# Swapping side chains on a minibinder for a HicB family protein

The surface this binder covers, on a HicB family protein from Rickettsiales, combines strands, a helical face and nearby loops. Acidic side chains lie scattered among its hydrophobic ones.

Target sequence: MFNYTRGKIMKKSKNILEYRDYIAELSLDLEDNIIVGKVINTTDIISFHGKTLDEAKQAFRDVLDTYIEVAEKEGIELARPYSGKFNLRITPTLHRKLTVLAKKQNKSLNECTEELIASGLKTYLNSHNEYI

Starting binder, 94 residues: QSEASAYFGSLFRRNPDQLRKFVIVLLQILALFKQPETYTRRQFRRLFRRHAREFPDNPVMQEFLEYAAANLDELISDVEILRRIIREALRELQ

Predicted starting complex, target first:
């Protein structure tokens, strides 16, 4: 399915867990009949699994508690969770253009900017054969 | 046990650049063994393979996953085997 990304019925439901500032996205593995979780806001690859939602939630907590506890005790540098907040400084011309576009779309500046960043990242990574 | 730790110790020394990612994955596997009754042996092996796909060019990971598949019952019944392997890898990271 392509051509439909703006709030259509095909918009992905939010299956998000949060624990200790880490955010995980849940999905189904139908072959193994389990719920799979992946942490999405760190550069370390962290996943977990559960046969039920409650078990997946507990697995998420267990994995992160283990990850953090061992890292603290053994002196491993953790891949910190990214909050999605950072300071951005852009040219006055871009600031004006973003503000005008956001108003045209009846969106906040943050919403409009986030959509453009996501689109630009997708385009750049695809044309350079890169994955992140 | 201590034999597994010695074997992996040699492997870790030959592959120091891959140990951080290996340790991170092993911590996730260690957390699974807090609830060993949740999964069948087949499901554990599939979970190990899922982790391996994230690191196809990591010989430390690949060797561990072969070991874990062959020794799953021992790992489930004695989680200290896995903890010792993790400690050996951490020693080499320092």
């Amino acid at each position: 399915m392509f051509n439909y990304t703006r709030g259509k019925i095909m918009k992905k439901s939010k299956n998000i867990l949060e624990y200790r500032d880490y955010i995980a996205e849940l999905s189904l593995d139908l072959e193994d009949n389990i719920i799979v979780g992946k942490v999405i806001n760190t550069t370390d690859i962290i996943s977990f699994h559960g046969k039920t939602l409650d078990e997946a939630k507990q697995a998420f907590r267990d994995v992160l508690d283990t990850y953090i506890e061992v890292a603290e005790k053994e002196g491993i540098e953790l891949a910190r969770p990214y909050s999605g907040k950072f300071n951005l400084r852009i040219t006055p011309t871009l600031h004006r253009k973003l503000t005008v576009l956001a108003k045209k779309q009846n969106k906040s500046l943050n919403e409009c900017t986030e959509e453009l960043i996501a689109s630009g990242l997708k385009t750049y990574l695809n044309s350079h054969n890169e994955y992140i | 046990q201590s034999e597994a730790s010695a074997y992996f110790g040699s492997l870790f020394r030959r592959n120091p650049d891959q140990l951080r990612k290996f340790v991170i994955v092993l911590l996730q596997i260690l957390a699974l063994f807090k609830q060993p009754e949740t999964y069948t042996r087949r499901q554990f092996r599939r979970l190990f393979r899922r982790h391996a796909r994230e690191f196809p060019d990591n010989p430390v990971m690949q060797e561990f996953l072969e070991y874990a598949a062959a020794n799953l019952d021992e790992l489930i019944s004695d989680v200290e085997i896995l903890r010792r392997i993790i400690r050996e890898a951490l020693r080499e990271l320092q």

Every structure here is computed, and every effect comes from comparing modelled interfaces, so nothing is measured. Each trial makes its swaps in the binder's baseline, the best design so far.

## Trial 1: L27I

Binder Leu27, in helix 2, rests against target Val70. Which way does predicted binding move with L27I?

Prediction: upward, and L27I enters the baseline.

Ile27 keeps Val70 and also reaches target Thr66 and Tyr67. Branching closer to the backbone probably fits this helical face more snugly.

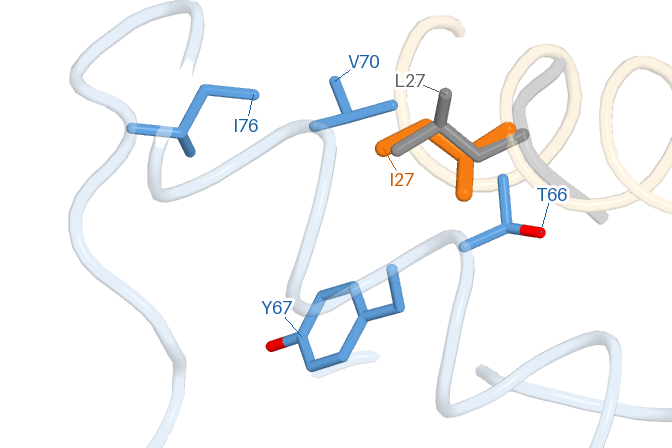
L27I beside target Thr66, Tyr67, Val70 and Ile76, with the old side chain gray, the new one orange and target residues blue. The close-ups each come from a single predicted structure, whose polar contacts are dashed; some don't hold up in repeat predictions, and the text doesn't count them.

## Trial 2: Q94R

Gln94, the binder's last residue, has no steady target contact. Does the model favour or disfavour complex formation with Q94R?

Prediction: neither, so the baseline stays.

Arg94 hydrogen-bonds to the backbone of target Glu74, but a bond from a mobile chain end may be worth little.

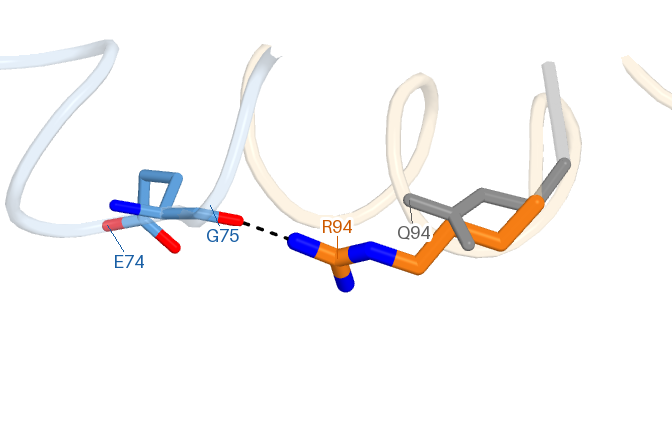
Q94R near target Glu74 and Gly75.

## Trial 3: Y7W and R53L

Binder Tyr7 in helix 1 and Arg53 in helix 3 both lack lasting target contacts. Does the Y7W, R53L variant show enhanced predicted affinity?

Prediction: no, it is comparable, and neither swap is kept.

Trp7 and Leu53 also fail to engage the target, which probably explains the indifference.

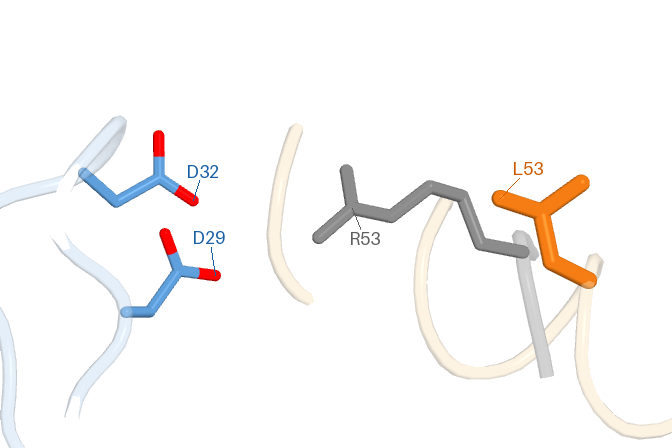
R53L near target Asp29 and Asp32.

## Trial 4: R53K

R53K keeps the positive charge of binder Arg53, which has no regular partner on the target. Does it favour or disfavour modelled binding?

Prediction: it does neither, and Arg53 remains.

Lys53 finds no partner either. With or without a charge, this position seems to contribute little.

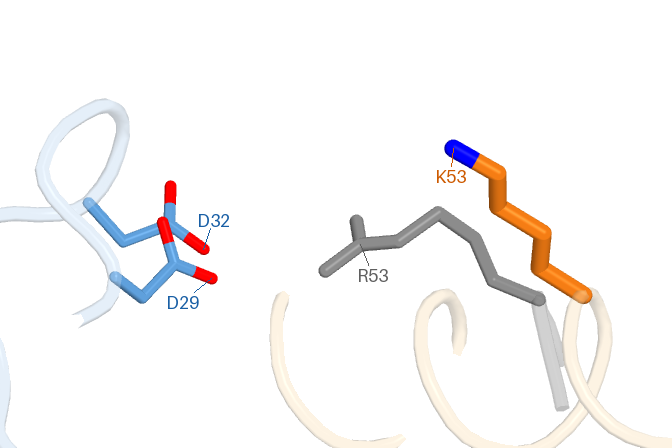
R53K near target Asp29 and Asp32.

## Trial 5: I24H and K34Q

In binder helix 2, Ile24 lies against target Asp44 and Tyr67, while Lys34 forms a salt bridge with target Glu69. Are I24H and K34Q deleterious to predicted binding?

Prediction: yes, severely, and both are discarded.

The model cannot place this binder with confidence, so there are no new contacts to read. A polar ring at a packing position or the loss of a charge could each be responsible.

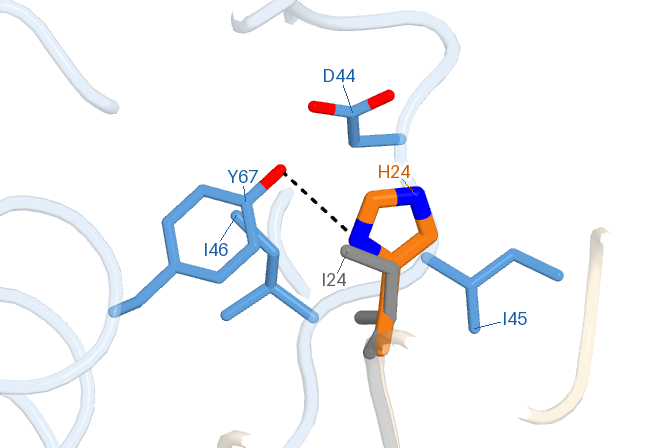
I24H with target Asp44, Ile45, Ile46 and Tyr67.

## Trial 6: Q43N and F55Y

Binder Gln43, in helix 3, makes no consistent target contact, and loop residue Phe55 leans on target Ile45. How would you characterise the predicted outcome of Q43N with F55Y?

Prediction: improved binding, and both swaps join the baseline.

The shorter Asn43 touches and hydrogen-bonds to target His49, while Tyr55 keeps Ile45. Nearby contacts rearrange: binder Arg49 gains a salt bridge with target Asp32, and the hydrogen bond to target Ser47 passes from binder Gln28 to Arg50. Helix 3 may sit better on the strands, though neither swap can claim sole credit.

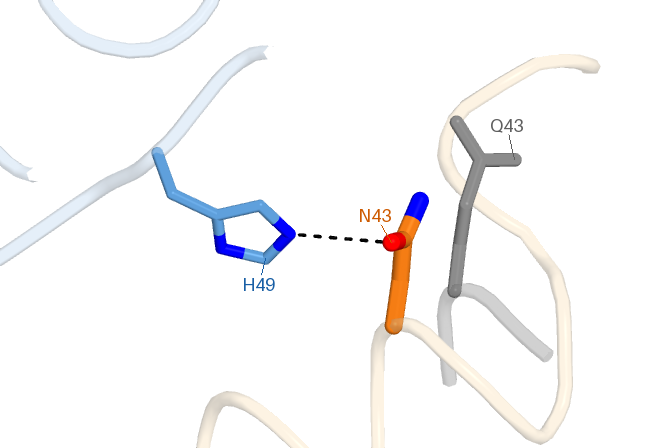
Q43N beside target His49.

## Trial 7: Q94R

Binder Gln94 still has no settled contact in the updated baseline. In which direction does Q94R now move predicted binding?

Prediction: nowhere; it stays flat, and Gln94 remains.

Arg94 makes both a backbone hydrogen bond and a salt bridge with target Glu74. Water competes well for exposed charges, which may cancel the benefit.

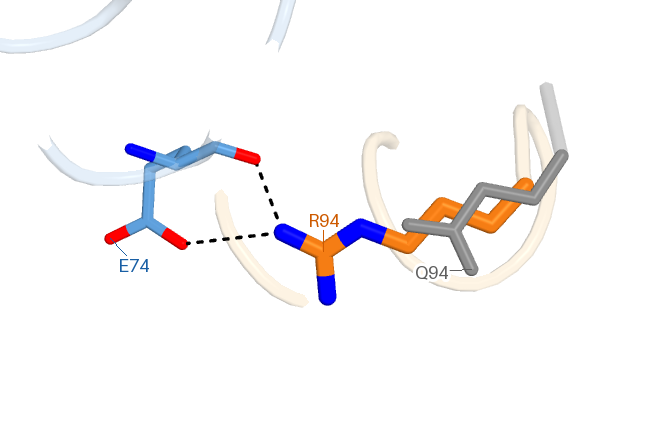
Q94R beside target Glu74.

## Trial 8: I24L

Binder Ile24 sits against target Asp44 and Tyr67, and I24L substitutes its isomer. Is modelled complex formation favoured or disfavoured?

Prediction: disfavoured, so Ile24 stays.

Leu24 touches the same two residues. Elsewhere, binder His51 leaves target Ile45 and binder Gln35 meets target Gln58. These contacts do not clearly explain the drop, though isoleucine's shape may seat the helix better.

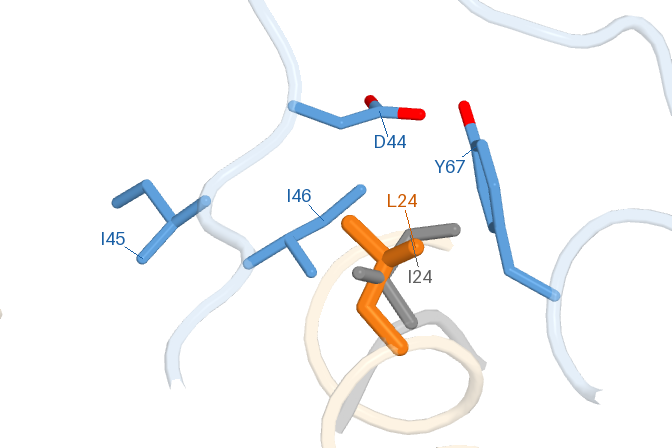
I24L with target Asp44, Ile45, Ile46 and Tyr67.

## Trial 9: A31L and Y55W

Binder Ala31, in helix 2, nestles against target Val63 and Thr66, and binder Tyr55 against target Ile45. Do A31L and Y55W enhance predicted affinity over the baseline?

Prediction: no, it is greatly diminished, and the pair is dropped.

Both larger residues keep their partners, but the binder shifts. Its Lys34 loses the salt bridge to target Glu69, Leu30 leaves target Thr66, and Asn43 loses its bond to target His49. Extra bulk at either site may force the move.

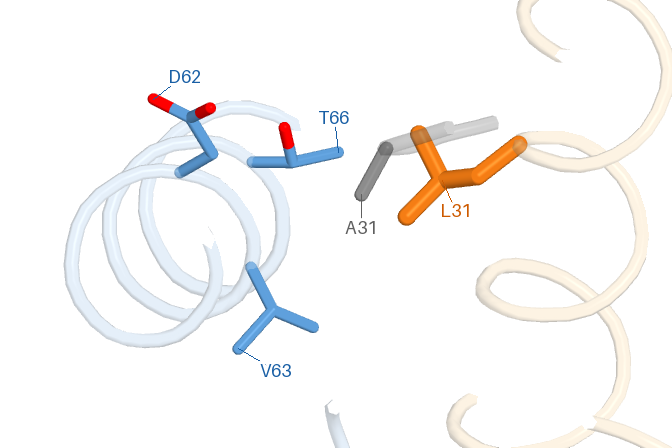
A31L with target Asp62, Val63 and Thr66.

## Trial 10: I27W and N43Q

Binder Ile27 contacts target Thr66, Tyr67 and Val70, while binder Asn43 bonds to target His49. Do I27W and N43Q favour or disfavour binding in the model?

Prediction: they strongly disfavour it, and neither is kept.

Trp27 reaches target Ala71 and Ile76 but gives up Thr66. Gln43 only grazes the target, and binder Arg46 slips off target Ile34 and His49. An oversized ring, the missing hydrogen bond or both could be the cause.

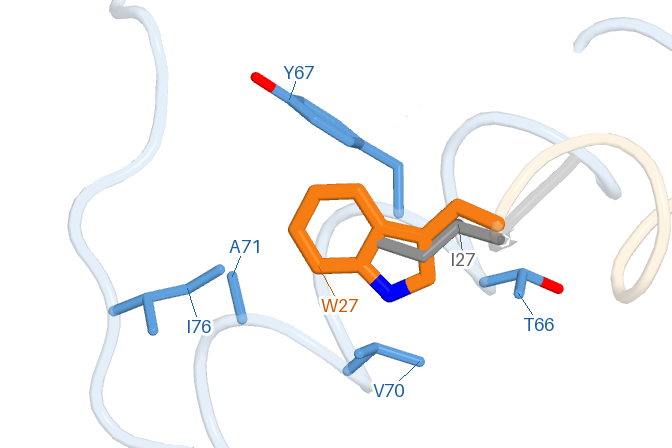
I27W among target Thr66, Tyr67, Val70, Ala71 and Ile76.

## Trial 11: R20F and R50N

Binder Arg20, in helix 2, forms a salt bridge with target Asp44 and bonds to the backbone of target Glu77. Binder Arg50, in helix 3, lies across target Val36, Ser47, Phe48 and His49, hydrogen-bonding to the serine and histidine. Are R20F and R50N deleterious to computed binding?

Prediction: yes, highly, and both arginines stay.

Phe20 merely rests on target Ile76, and Asn50 hardly reaches Ser47. Two sets of polar contacts vanish together, so their shares of the loss cannot be separated.

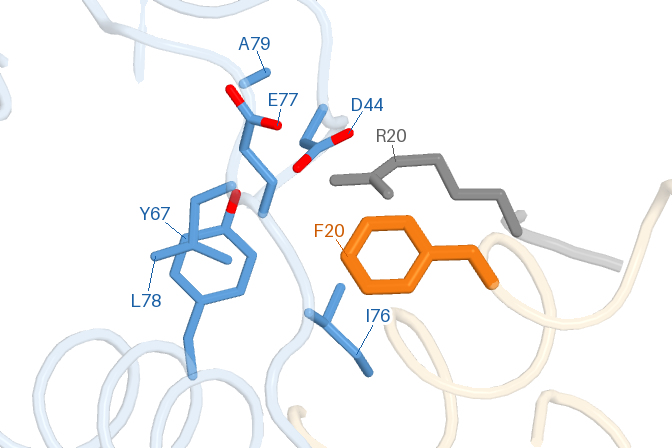
R20F near target Asp44, Tyr67, Ile76 and Glu77.

## Trial 12: R20Q

Binder Arg20 links target Asp44 with the Glu77 backbone, and R20Q makes it shorter and neutral. What is the predicted binding outcome?

Prediction: greatly impaired binding, so Arg20 is retained.

Gln20 hydrogen-bonds to Asp44 but loses the salt bridge and the backbone bond. This lone swap suggests that the site needs arginine's charge and reach, which phenylalanine also lacks.

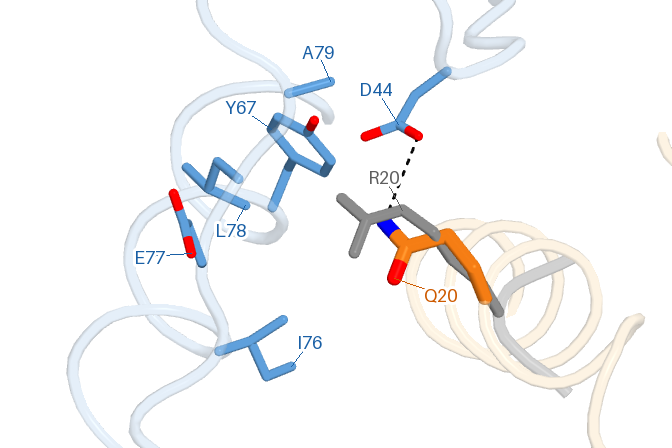
R20Q near target Asp44, Tyr67, Ile76 and Glu77.

## Trial 13: R46H

Binder Arg46, in helix 3, pairs with the charge of target Asp32 and lies on target Ile34 and His49. Where does R46H take predicted binding?

Prediction: nowhere much, and the baseline holds.

His46 touches all three residues and hydrogen-bonds to Asp32, while binder Arg42 comes close to the like-charged target Lys51. The salt bridge at position 46 appears dispensable, perhaps because the packing survives.

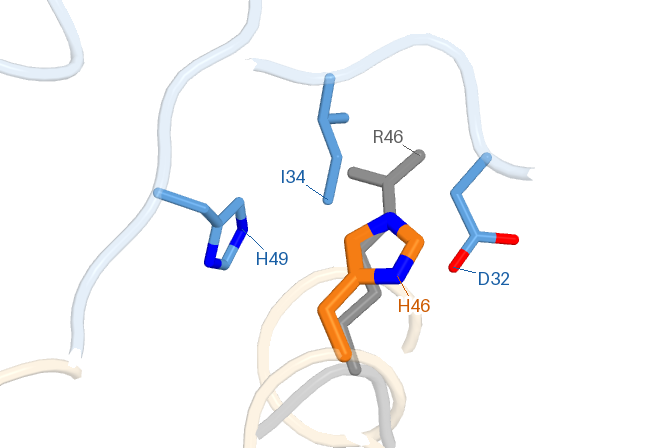
R46H with target Asp32, Ile34 and His49.

## Trial 14: R46L and L90V

Binder Arg46 contacts target Asp32, Ile34 and His49, and binder Leu90, in helix 5, touches target Glu74 and Ile76. Is predicted complex formation favoured or disfavoured by R46L with L90V?

Prediction: favoured, and both enter the baseline.

Leu46 and Val90 keep those neighbours, though the salt bridge goes. Binder Arg42 and Gln94 gain hydrogen bonds to the backbones of target Asp32 and Gly75, respectively. More compact side chains may let the surfaces settle together, but the gain belongs to the pair.

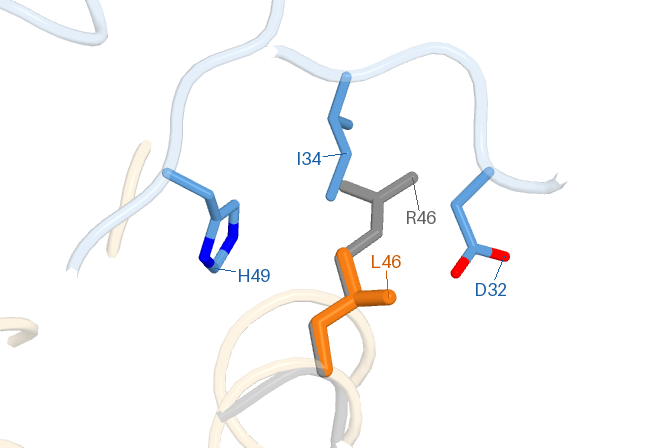
R46L with target Asp32, Ile34 and His49.

## Trial 15: R49E and I86R

Binder Arg49, in helix 3, forms a salt bridge with target Asp32, while binder Ile86, in helix 5, just brushes target Val70. Does the R49E, I86R variant have enhanced computed affinity?

Prediction: no, it is much diminished, and both swaps are dropped.

Glu49 has no stable contact, and Arg86 lies on Val70. Binder Leu30 loses target Thr66, and binder Arg50 stops packing against target Ser47 and Phe48. Reversing a charge near Asp32 plausibly hurts, as might placing one against valine.

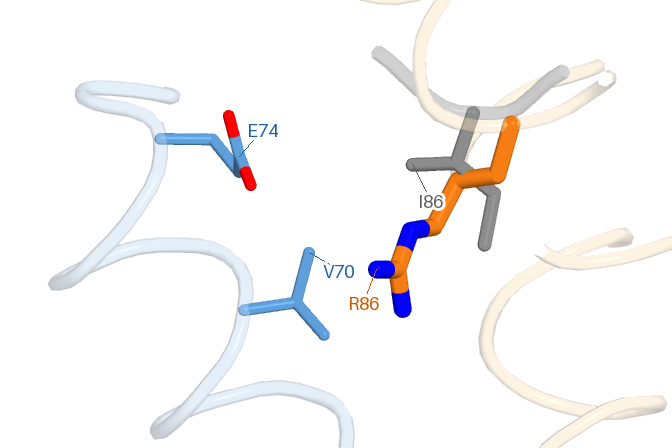
I86R near target Val70 and Glu74.

## Trial 16: I27L and L46Y

Binder Ile27 covers target Thr66, Tyr67 and Val70, and binder Leu46 covers target Asp32, Ile34 and His49. Do I27L and L46Y favour or disfavour predicted binding?

Prediction: they disfavour it, and the baseline stands.

Leu27 lets go of Thr66. Tyr46 keeps its neighbours, but binder Arg42 loses its backbone bond to Asp32. Undoing the first trial's swap could explain the decline, so tyrosine's effect is uncertain.

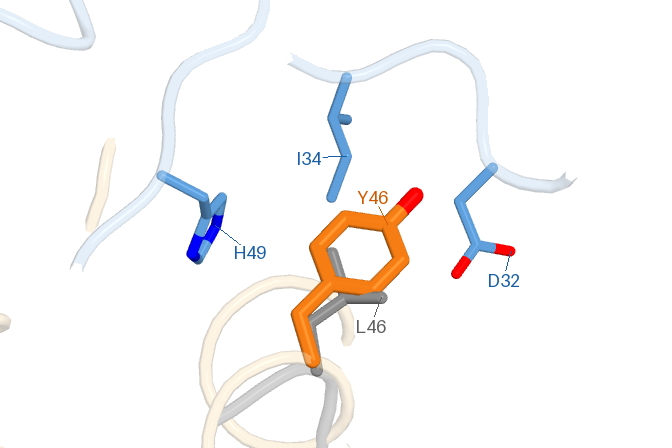
L46Y with target Asp32, Ile34 and His49.

## Trial 17: I24L and L46E

Binder Ile24 meets target Asp44 and Tyr67, while binder Leu46 meets target Asp32, Ile34 and His49. Are I24L and L46E deleterious to modelled binding?

Prediction: yes, severely, and neither is adopted.

Leu24 keeps its partners. Glu46 bonds to His49 but leaves Asp32, and although binder Arg53 gains a salt bridge with target Asp29, several packing contacts disappear. I24L alone cost less in an earlier baseline, suggesting that repulsion between Glu46 and Asp32 adds to the loss.

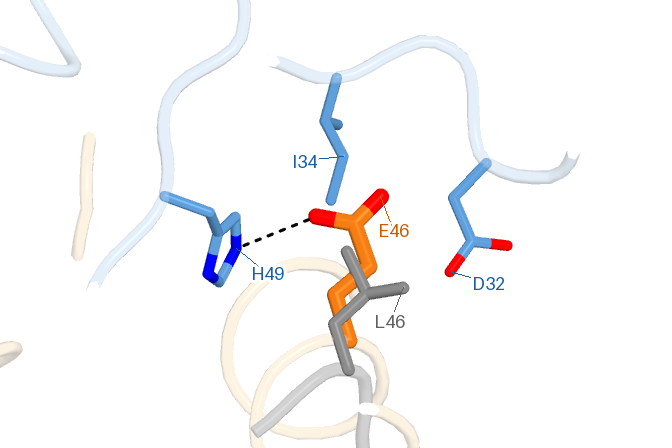
L46E with target Asp32, Ile34 and His49.

## What this target wants from a binder

The best design, from trial 14, carries L27I, Q43N, F55Y, R46L and L90V. It has a confidently modelled interface and is predicted to bind far better than the start.

Final binder: QSEASAYFGSLFRRNPDQLRKFVIVLIQILALFKQPETYTRRNFRLLFRRHAREYPDNPVMQEFLEYAAANLDELISDVEILRRIIREAVRELQ

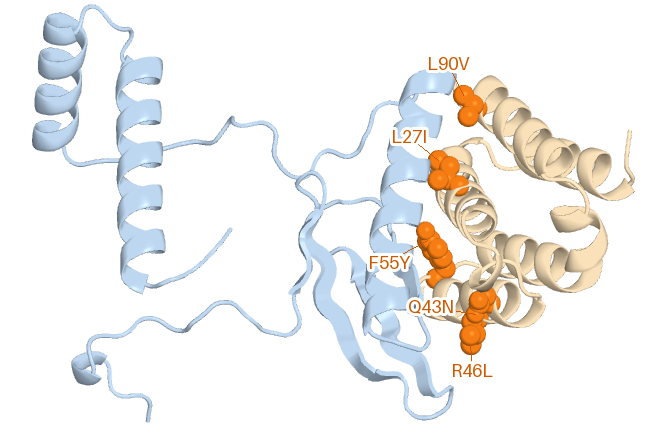
The final complex, with the target pale blue, the binder pale orange and the changed side chains as orange spheres.

On binder helix 2, the predictions favour Arg20 for target Asp44 and the Glu77 backbone, with isoleucines at 24 and 27 against the patch around target Tyr67. Single swaps support all three choices.

The remaining preferences rest on paired swaps. The models favour a small Ala31 against target Val63 and Thr66, and Lys34 opposite target Glu69. On helix 3, they favour Asn43 and Arg50 at target His49, Leu46 over target Ile34, and Arg49 facing target Asp32. Tyr55 and Val90 supply packing at target Ile45 and Ile76, respectively.

The predictions argue against removing the charge at binder position 20 and, less directly, against extra bulk at 27, 31 or 55 and acids at 46 or 49. The swaps tried at 7, 53 and 94 make little computed difference, even when they add a salt bridge.